Side-chain changes in a nanobody against a Chlamydiota ferredoxin-type protein

The target is a 2Fe-2S ferredoxin-type domain-containing protein from Chlamydiota.

Target sequence: MVKIKFHQAQKELNVSSGSEFLDIPGLPIQFGCKHGTCGTCSIRILCGMENLTKISPREGQTLKQKDLDPTHRLACQCAINGPVEIF

Starting nanobody binder, numbered sequentially along the chain: QVQLVETGGGLVQAGGSLRLSCAASGSTSSVLLYGWFRQAPGKEREFVATIFVRDGATYYADSVKGRFTISRDNGKNMVYLQMHSLKPEDTAIYYCAATTIDYSEGGTYYQYWGQGTQVTVSS

Co-folded model of the target and the binder:
């Protein structure tokens, strides 16, 4: 089990390592296209970026197009393999 | 390469105040965020506060919210942690840390760390 902490939403969850954010119920995240192109699921990482799946070129292009710096990820493109703290 | 040096630690009585400073040098233009962490004896290192360089947004751990303030002096490459209403539970070594644009190459998000400064809060 690994912890996800959402600081603004004041919510913590424990999930199985390798869980995809799309498959975790109850996350305080709005999902849109789920393909990494719309940016609706953007989140900002305080700690534990190394515990998320590596950013793909598609995700990187979308973040740049939306003017979001590399402290952001698209949750729909992420799986969690260790503790993460999100803004 | 970023170098971080903490100063300002010391012994203070409960209810007192301290201001920690972190001097950043080297490739500081590549820094995305600065954070303060602390580690008490026998415990794991824990997050205290962060400041995002681009927009100045700040966040604090629940245990210090309302008592600690993180800030930056852009002209001096200084990051500060102003601590008020200190408690014995705040006793720890405090570390300044930084994340740069190339964090994925290092395998960790916070790539650069200072040597730490001791804060001791007596009852």
């Amino acid at each position: 089990m690994v912890k996800i902490k959402f600081h603004q939403a004041q919510k913590e969850l424990n999930v199985s390592s390798g869980s995809e954010f799309l498959d975790i119920p109850g996350l305080p995240i709005q999902f849109g296209c789920k393909h990494g192109t719309c940016g609706t699921c953007s989140i900002r990482i305080l700690c534990g970026m190394e515990n998320l799946t590596k950013i793909s070129p598609r995700e990187g292009q979308t973040l740049k197009q939306k003017d979001l710096d590399p402290t952001h990820r698209l949750a729909c493109q992420c799986a969690i393999n260790g503790p993460v703290e999100i803004f | 390469q970023v170098q971080l040096v903490e100063t300002g630690g010391g012994l203070v009585q409960a209810g007192g105040s301290l201001r920690l400073s972190c001097a950043a040098s080297g490739s500081t233009s590549s820094v995305l965020l600065y954070g303060w962490f602390r580690q008490a004896p026998g415990k794991e290192r824990e997050f205290v506060a962060t400041i995002f360089v681009r927009d100045g947004a700040t966040y604090y751990a629940d245990s210090v919210k309302g008592r600690f303030t993180i800030s930056r002096d852009n002209g001096k490459n200084m990051v500060y942690l102003q601590m008020h209403s200190l408690k014995p539970e705040d006793t720890a070594i405090y570390y300044c840390a930084a994340t740069t644009i190339d964090y994925s190459e290092g395998g960790t998000y916070y790539q650069y760390w200072g040597q730490g400064t001791q804060v001791t809060v007596s009852s």

All structures and binding outcomes here come from prediction, and none has been measured.

1. Each round modifies the reference, the best design so far, which changes only where stated. The first makes G107R and Y109V in the binder's CDR3. G107 grazes target E50, while Y109 lies against target I45, L46, C47 and M49 and hydrogen-bonds to I45 and E50. With these changes, predicted binding weakens. The pose shifts, R107 finds no steady partner, and V109 keeps only target M49. Valine is probably too short to replace the ring.

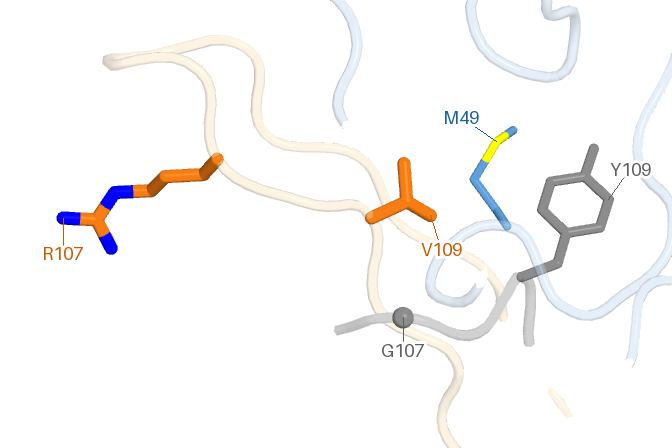
Y109V and G107R near target M49, with the old binder overlaid on the new pose, old side chains gray, new ones orange and target residues blue. Throughout, dashed lines are the polar contacts of just the one model drawn; the discussion ignores those that don't recur across predictions.

2. L33V shortens a CDR1 residue touching target T71, and Y59R replaces a CDR2 ring that hydrogen-bonds to target H7 and rests on H7, L46 and F87. If both were made, binding would probably be severely compromised. The model cannot place this binder reliably. A charged chain may suit that largely nonpolar patch poorly.

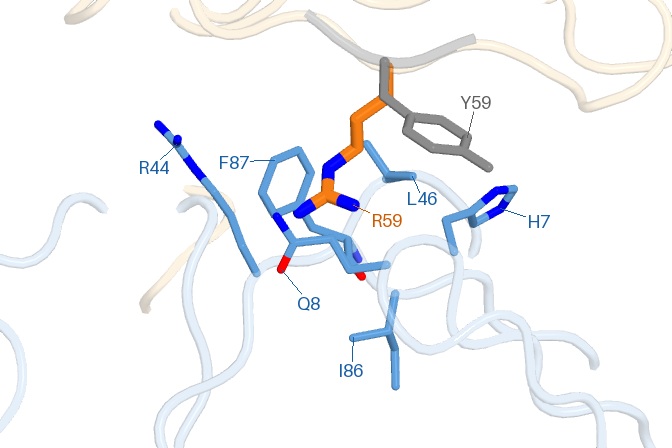
Y59R overlaid on the earlier pose, near target H7, R44, L46 and F87.

3. Y59K replaces the same ring, while Y110F removes the hydroxyl from a CDR3 tyrosine that contacts target L46 and C47 and hydrogen-bonds to the L46 backbone. As far as predicted binding goes, the pair is highly detrimental. No dependable pose emerges. A positive charge at binder position 59 is again a suspect, though neither change is tested alone.

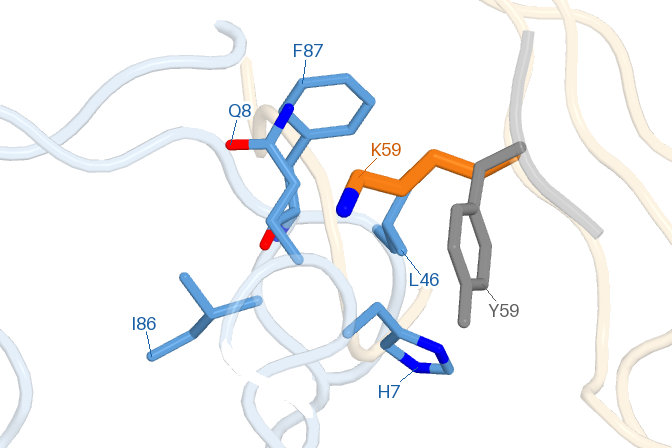
Y59K overlaid on the earlier pose, near target H7, L46 and F87.

4. D55N neutralizes the CDR2 aspartate paired with target R44, and Y109E puts an acid in place of the ring beside target M49. If these changes are made, binding is likely to be much poorer. The pose becomes uncertain, plausibly because a salt bridge and a broad nonpolar contact are removed together.

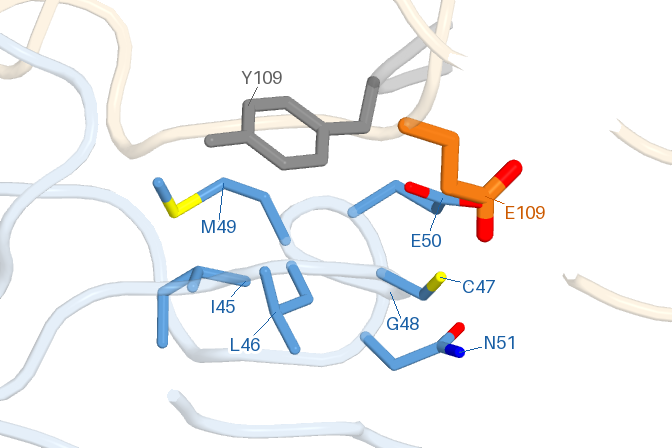
Y109E overlaid on the earlier pose, near target I45, L46, C47, M49 and E50.

5. T58F enlarges a CDR2 residue that only brushes target F87, and I101D alters a CDR3 residue with no steady target contact. The pair leaves predicted binding essentially unchanged and is not kept. Binder F58 still only skims the target and D101 stays free, suggesting that both positions are peripheral.

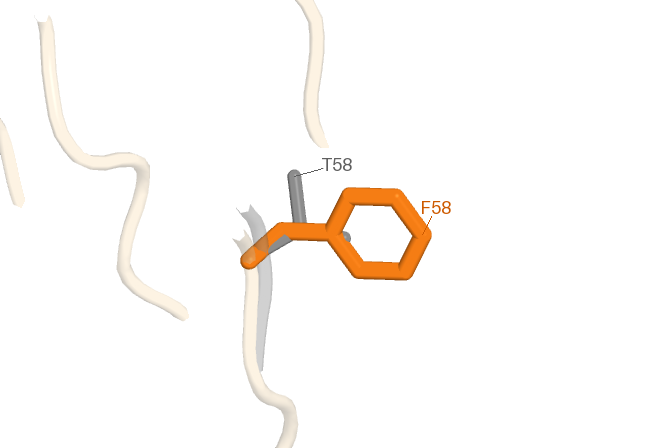
T58F, with no target residue close enough to be drawn.

6. L32N makes polar a CDR1 leucine resting on target P70 and T71, and D55F replaces the partner of target R44. With both, predicted binding weakens sharply. The binder has no convincing placement. Asparagine would cover proline less well than leucine, and phenylalanine cannot form a salt bridge, so either could contribute.

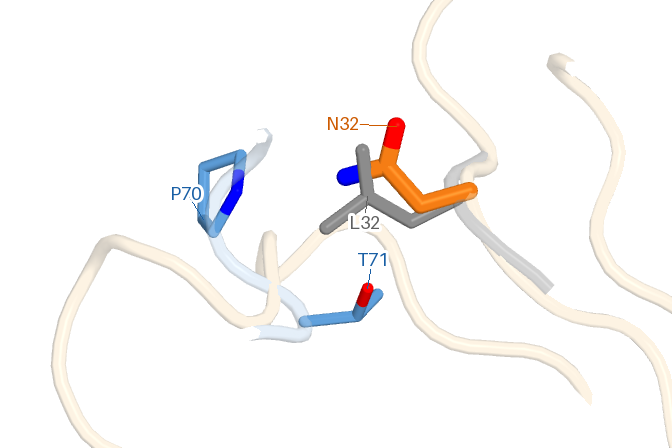
L32N overlaid on the earlier pose, near target P70 and T71.

7. F52D replaces a CDR2 ring lying against target R44, L46 and T71, while Y110W enlarges the ring beside target L46 and C47. If these were made, binding would probably be badly compromised. The model settles on no trustworthy arrangement. Although aspartate might attract target R44, it would give up the nonpolar cover over L46.

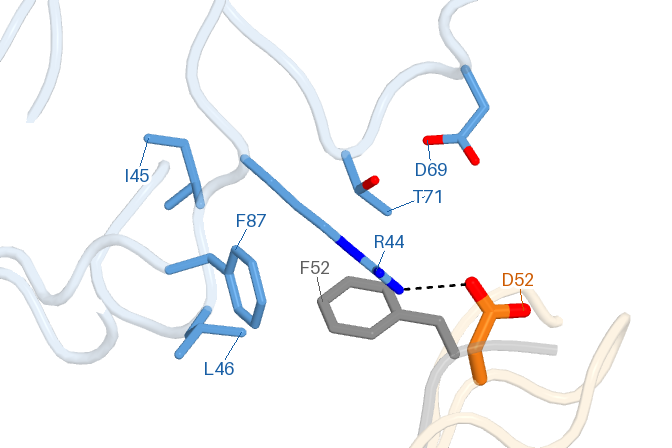
F52D among target R44, L46, D69, T71 and F87.

8. Y59W enlarges the ring on target H7, L46 and F87, and Y110R replaces the tyrosine on target L46 and C47. For predicted binding, the pair is beneficial, and this variant becomes the reference. Binder W59 keeps the tyrosine's contacts and adds target Q8, whereas R110 has no steady partner. The pose shifts: binder Y103 releases target M49 and P70, binder Y109 reaches target I55 and the P70 backbone, and the backbone of binder E105 hydrogen-bonds to target K54. The gain may come from this reseating of CDR3.

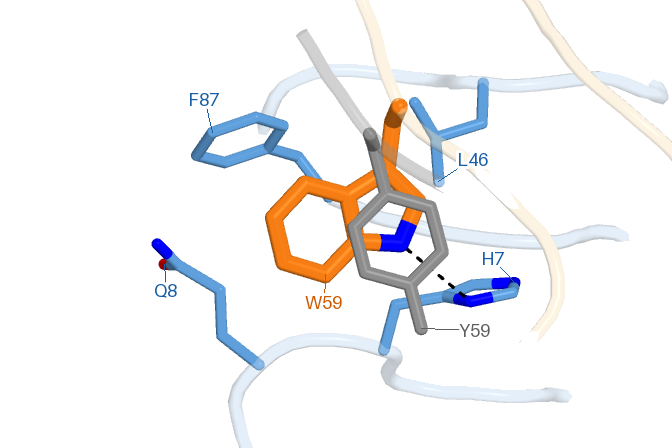
Y59W against target H7, Q8, L46 and F87.

9. Y103R and T108V alter CDR3 residues that now only graze target P70 and K54, respectively. If both are made, binding is likely to be poorer. Binder R103 remains marginal and V108 has no steady contact. These small differences do not explain the loss.

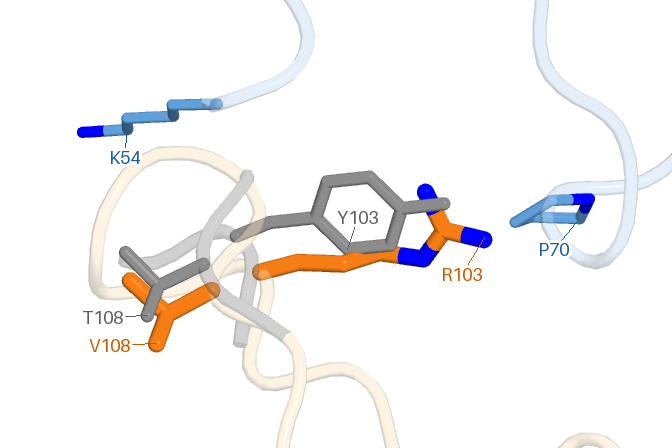
Y103R and T108V near target K54 and P70.

10. L33Q replaces a leucine now only loosely touching target I45, L46 and T71, and W59Y restores tyrosine on the patch around target H7. The pair strengthens predicted binding and gives the new reference, which retains R110. Binder Q33 hydrogen-bonds to the backbone of target I45 and L46, while Y59 contacts H7, L46 and F87 without the hydrogen bond to H7. Glutamine's amide probably satisfies strand backbone groups that leucine cannot, although its effect is not isolated.

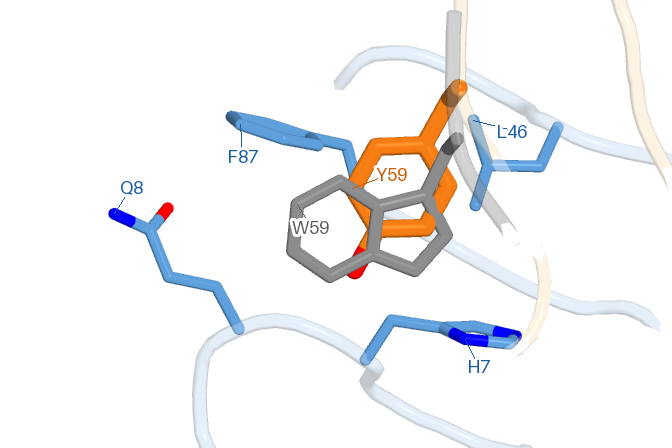
W59Y beside target H7, Q8, L46 and F87.

11. L32I reshapes the residue on target P70. Y109I replaces a ring that now spans target M49, I55, P70 and R73 and hydrogen-bonds to the P70 backbone. With these changes, modelled binding weakens. Binder I32 adds target T71, but I109 reaches only target M49 and E50, and binder E105 loses its bond to target K54. New contacts from binder T99 and I101 apparently do not compensate, suggesting that nonpolar character alone is insufficient at position 109.

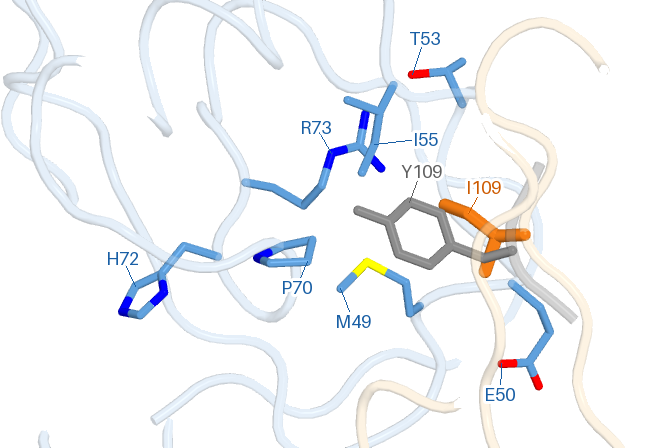
Y109I among target M49, E50, I55, P70 and R73.

12. Q33L removes the amide bonded to target I45 and L46, and D102S alters a CDR3 residue with no steady partner. If both were made, binding would probably be compromised. Binder L33 makes only glancing contact and S102 remains free. Binder F47 also leaves target C47, and a backbone bond between binder G107 and target I55 disappears. Together with round 10, this supports glutamine at position 33.

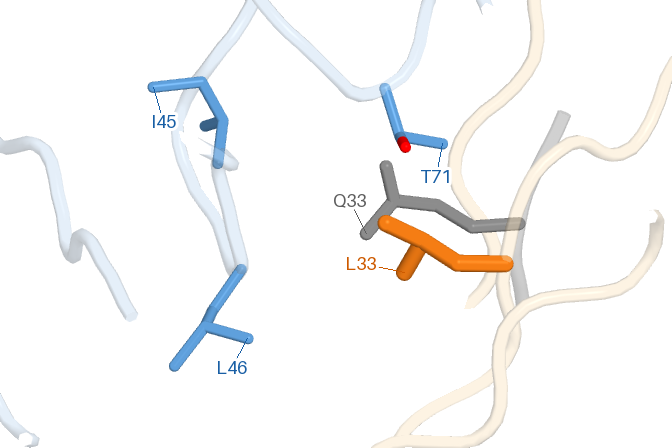
Q33L beside target I45, L46 and T71.

13. Y59R and Y109Q replace two binder rings, one on target H7, L46 and F87, the other spanning target M49, I55, P70 and R73. As far as predicted binding goes, this is strongly detrimental. Binder R59 retains only target F87 and lies near the like charge of target R44. Binder Q109 keeps just target M49 and the P70 hydrogen bond, and binder Q33 and F52 lose hold of target L46. Lost packing and repulsion probably outweigh new polar contacts made by the framework.

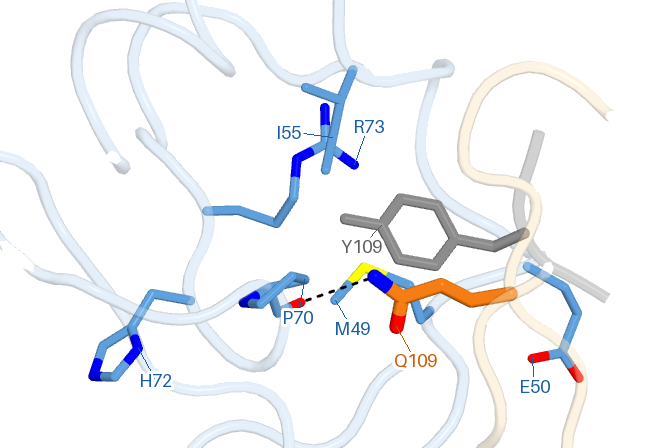
Y109Q among target M49, I55, P70 and R73.

14. F52N replaces the ring on target R44, L46 and T71, and D55S removes the charge paired with R44. If these changes are made, binding is likely to be far poorer. Binder N52 hydrogen-bonds to target D69, S55 has no steady partner, and binder Q33 picks up target R44 and T71. These new contacts seem poor substitutes for the ring and salt bridge.

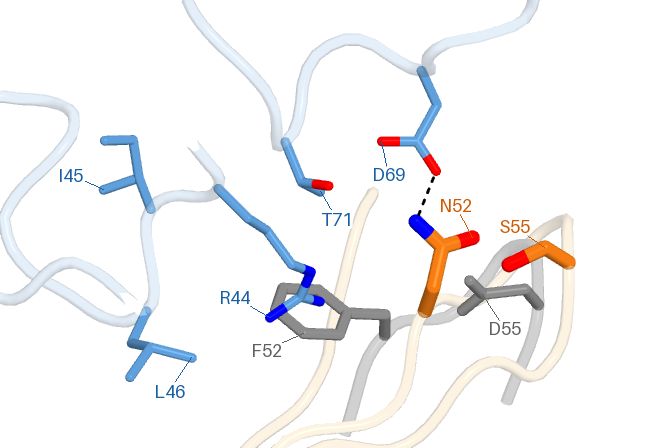
F52N and D55S near target R44, L46, D69 and T71.

15. L32K and Y109N replace two binder residues that both touch target P70. The pair greatly weakens predicted binding. No reliable complex results, so new contacts cannot be read. Both changes put polar groups where nonpolar surface met the proline, a plausible cause.

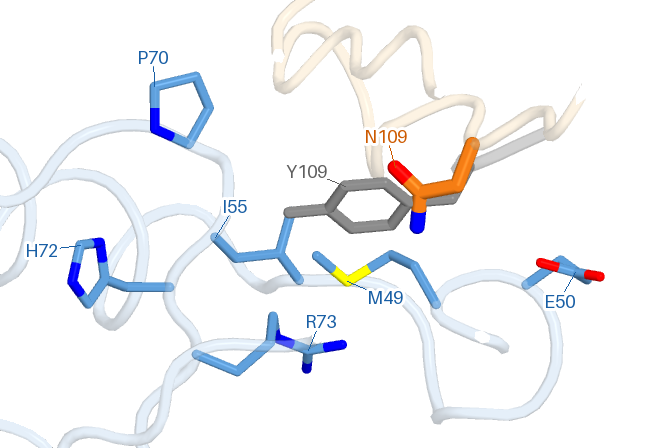
Y109N among target M49, I55, P70 and R73.

16. R54K alters a CDR2 residue that pairs with target D67 and touches D69, and D55E lengthens the acid paired with target R44. With these changes, predicted binding holds steady, and the reference stays. Binder K54 keeps target D69 but loses the D67 salt bridge. Binder E55 preserves the bridge to target R44, despite approaching the like charge of D69. The R44 pairing may therefore be the more important one.

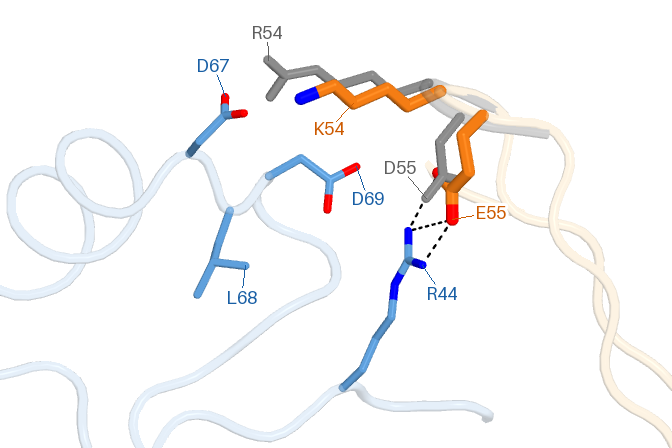
R54K and D55E near target R44, D67 and D69.

17. Y59S removes the ring on target H7, L46 and F87, while Y109W enlarges the ring between target M49 and P70. If both were made, binding would probably be heavily compromised. Binder W109 reproduces the tyrosine's contacts, but S59 loses target H7. Binder G107 and Q111 also release target I55 and E50, respectively. The missing ring at position 59 is a likely cause, though tryptophan may disturb CDR3 too.

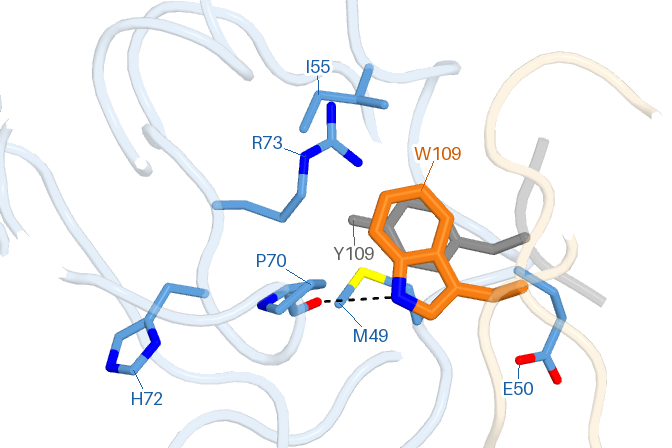
Y109W among target M49, E50, I55, P70 and R73.

18. D55L removes the acid facing target R44, and G107L adds a side chain where the binder's backbone hydrogen-bonds to that of target I55. For predicted binding, the pair is highly detrimental. The binder's position becomes uncertain. Leucine cannot pair with arginine, and at position 107 it may crowd the close approach that glycine allows.

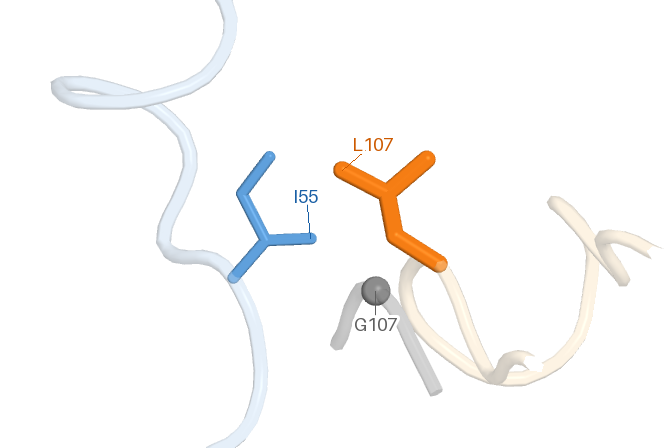
G107L beside target I55.

The best design overall comes from round 10 and differs from the start by L33Q and Y110R. It is predicted to bind far better than the starting nanobody, with moderate confidence in the modelled interface.

Final sequence: QVQLVETGGGLVQAGGSLRLSCAASGSTSSVLQYGWFRQAPGKEREFVATIFVRDGATYYADSVKGRFTISRDNGKNMVYLQMHSLKPEDTAIYYCAATTIDYSEGGTYRQYWGQGTQVTVSS

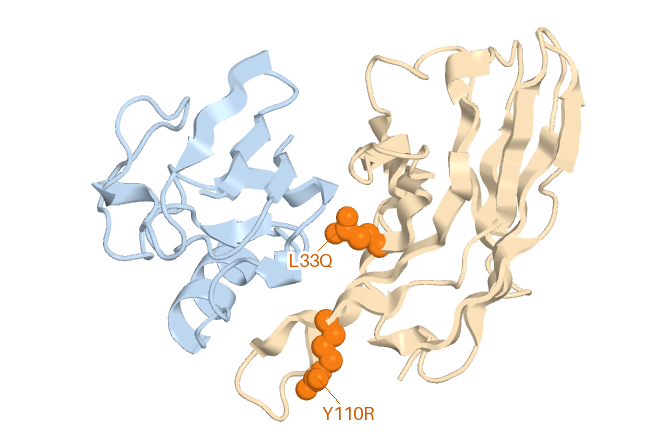
The final complex, with the target pale blue, the binder pale orange and side chains that differ from the start as orange spheres.

Because changes came in pairs, the preferences of single positions remain inferences. The predictions favor a binder that covers the target's strand around L46 with aromatic rings: phenylalanine at binder position 52, tyrosine or tryptophan at 59, and framework F37 and F47 against target C47. They also favor glutamine at binder position 33 for the backbone of target I45 and L46, and an acid at 55 for target R44. Around target P70 and I55, they favor binder L32, Y109 and G107. Binder R110 accompanies the improved pose without holding the target directly, while positions 58 and 101 appear tolerant. The predictions argue against small or charged replacements for the rings at binder positions 52, 59 and 109, against losing the negative charge at 55, and against bulk at 107.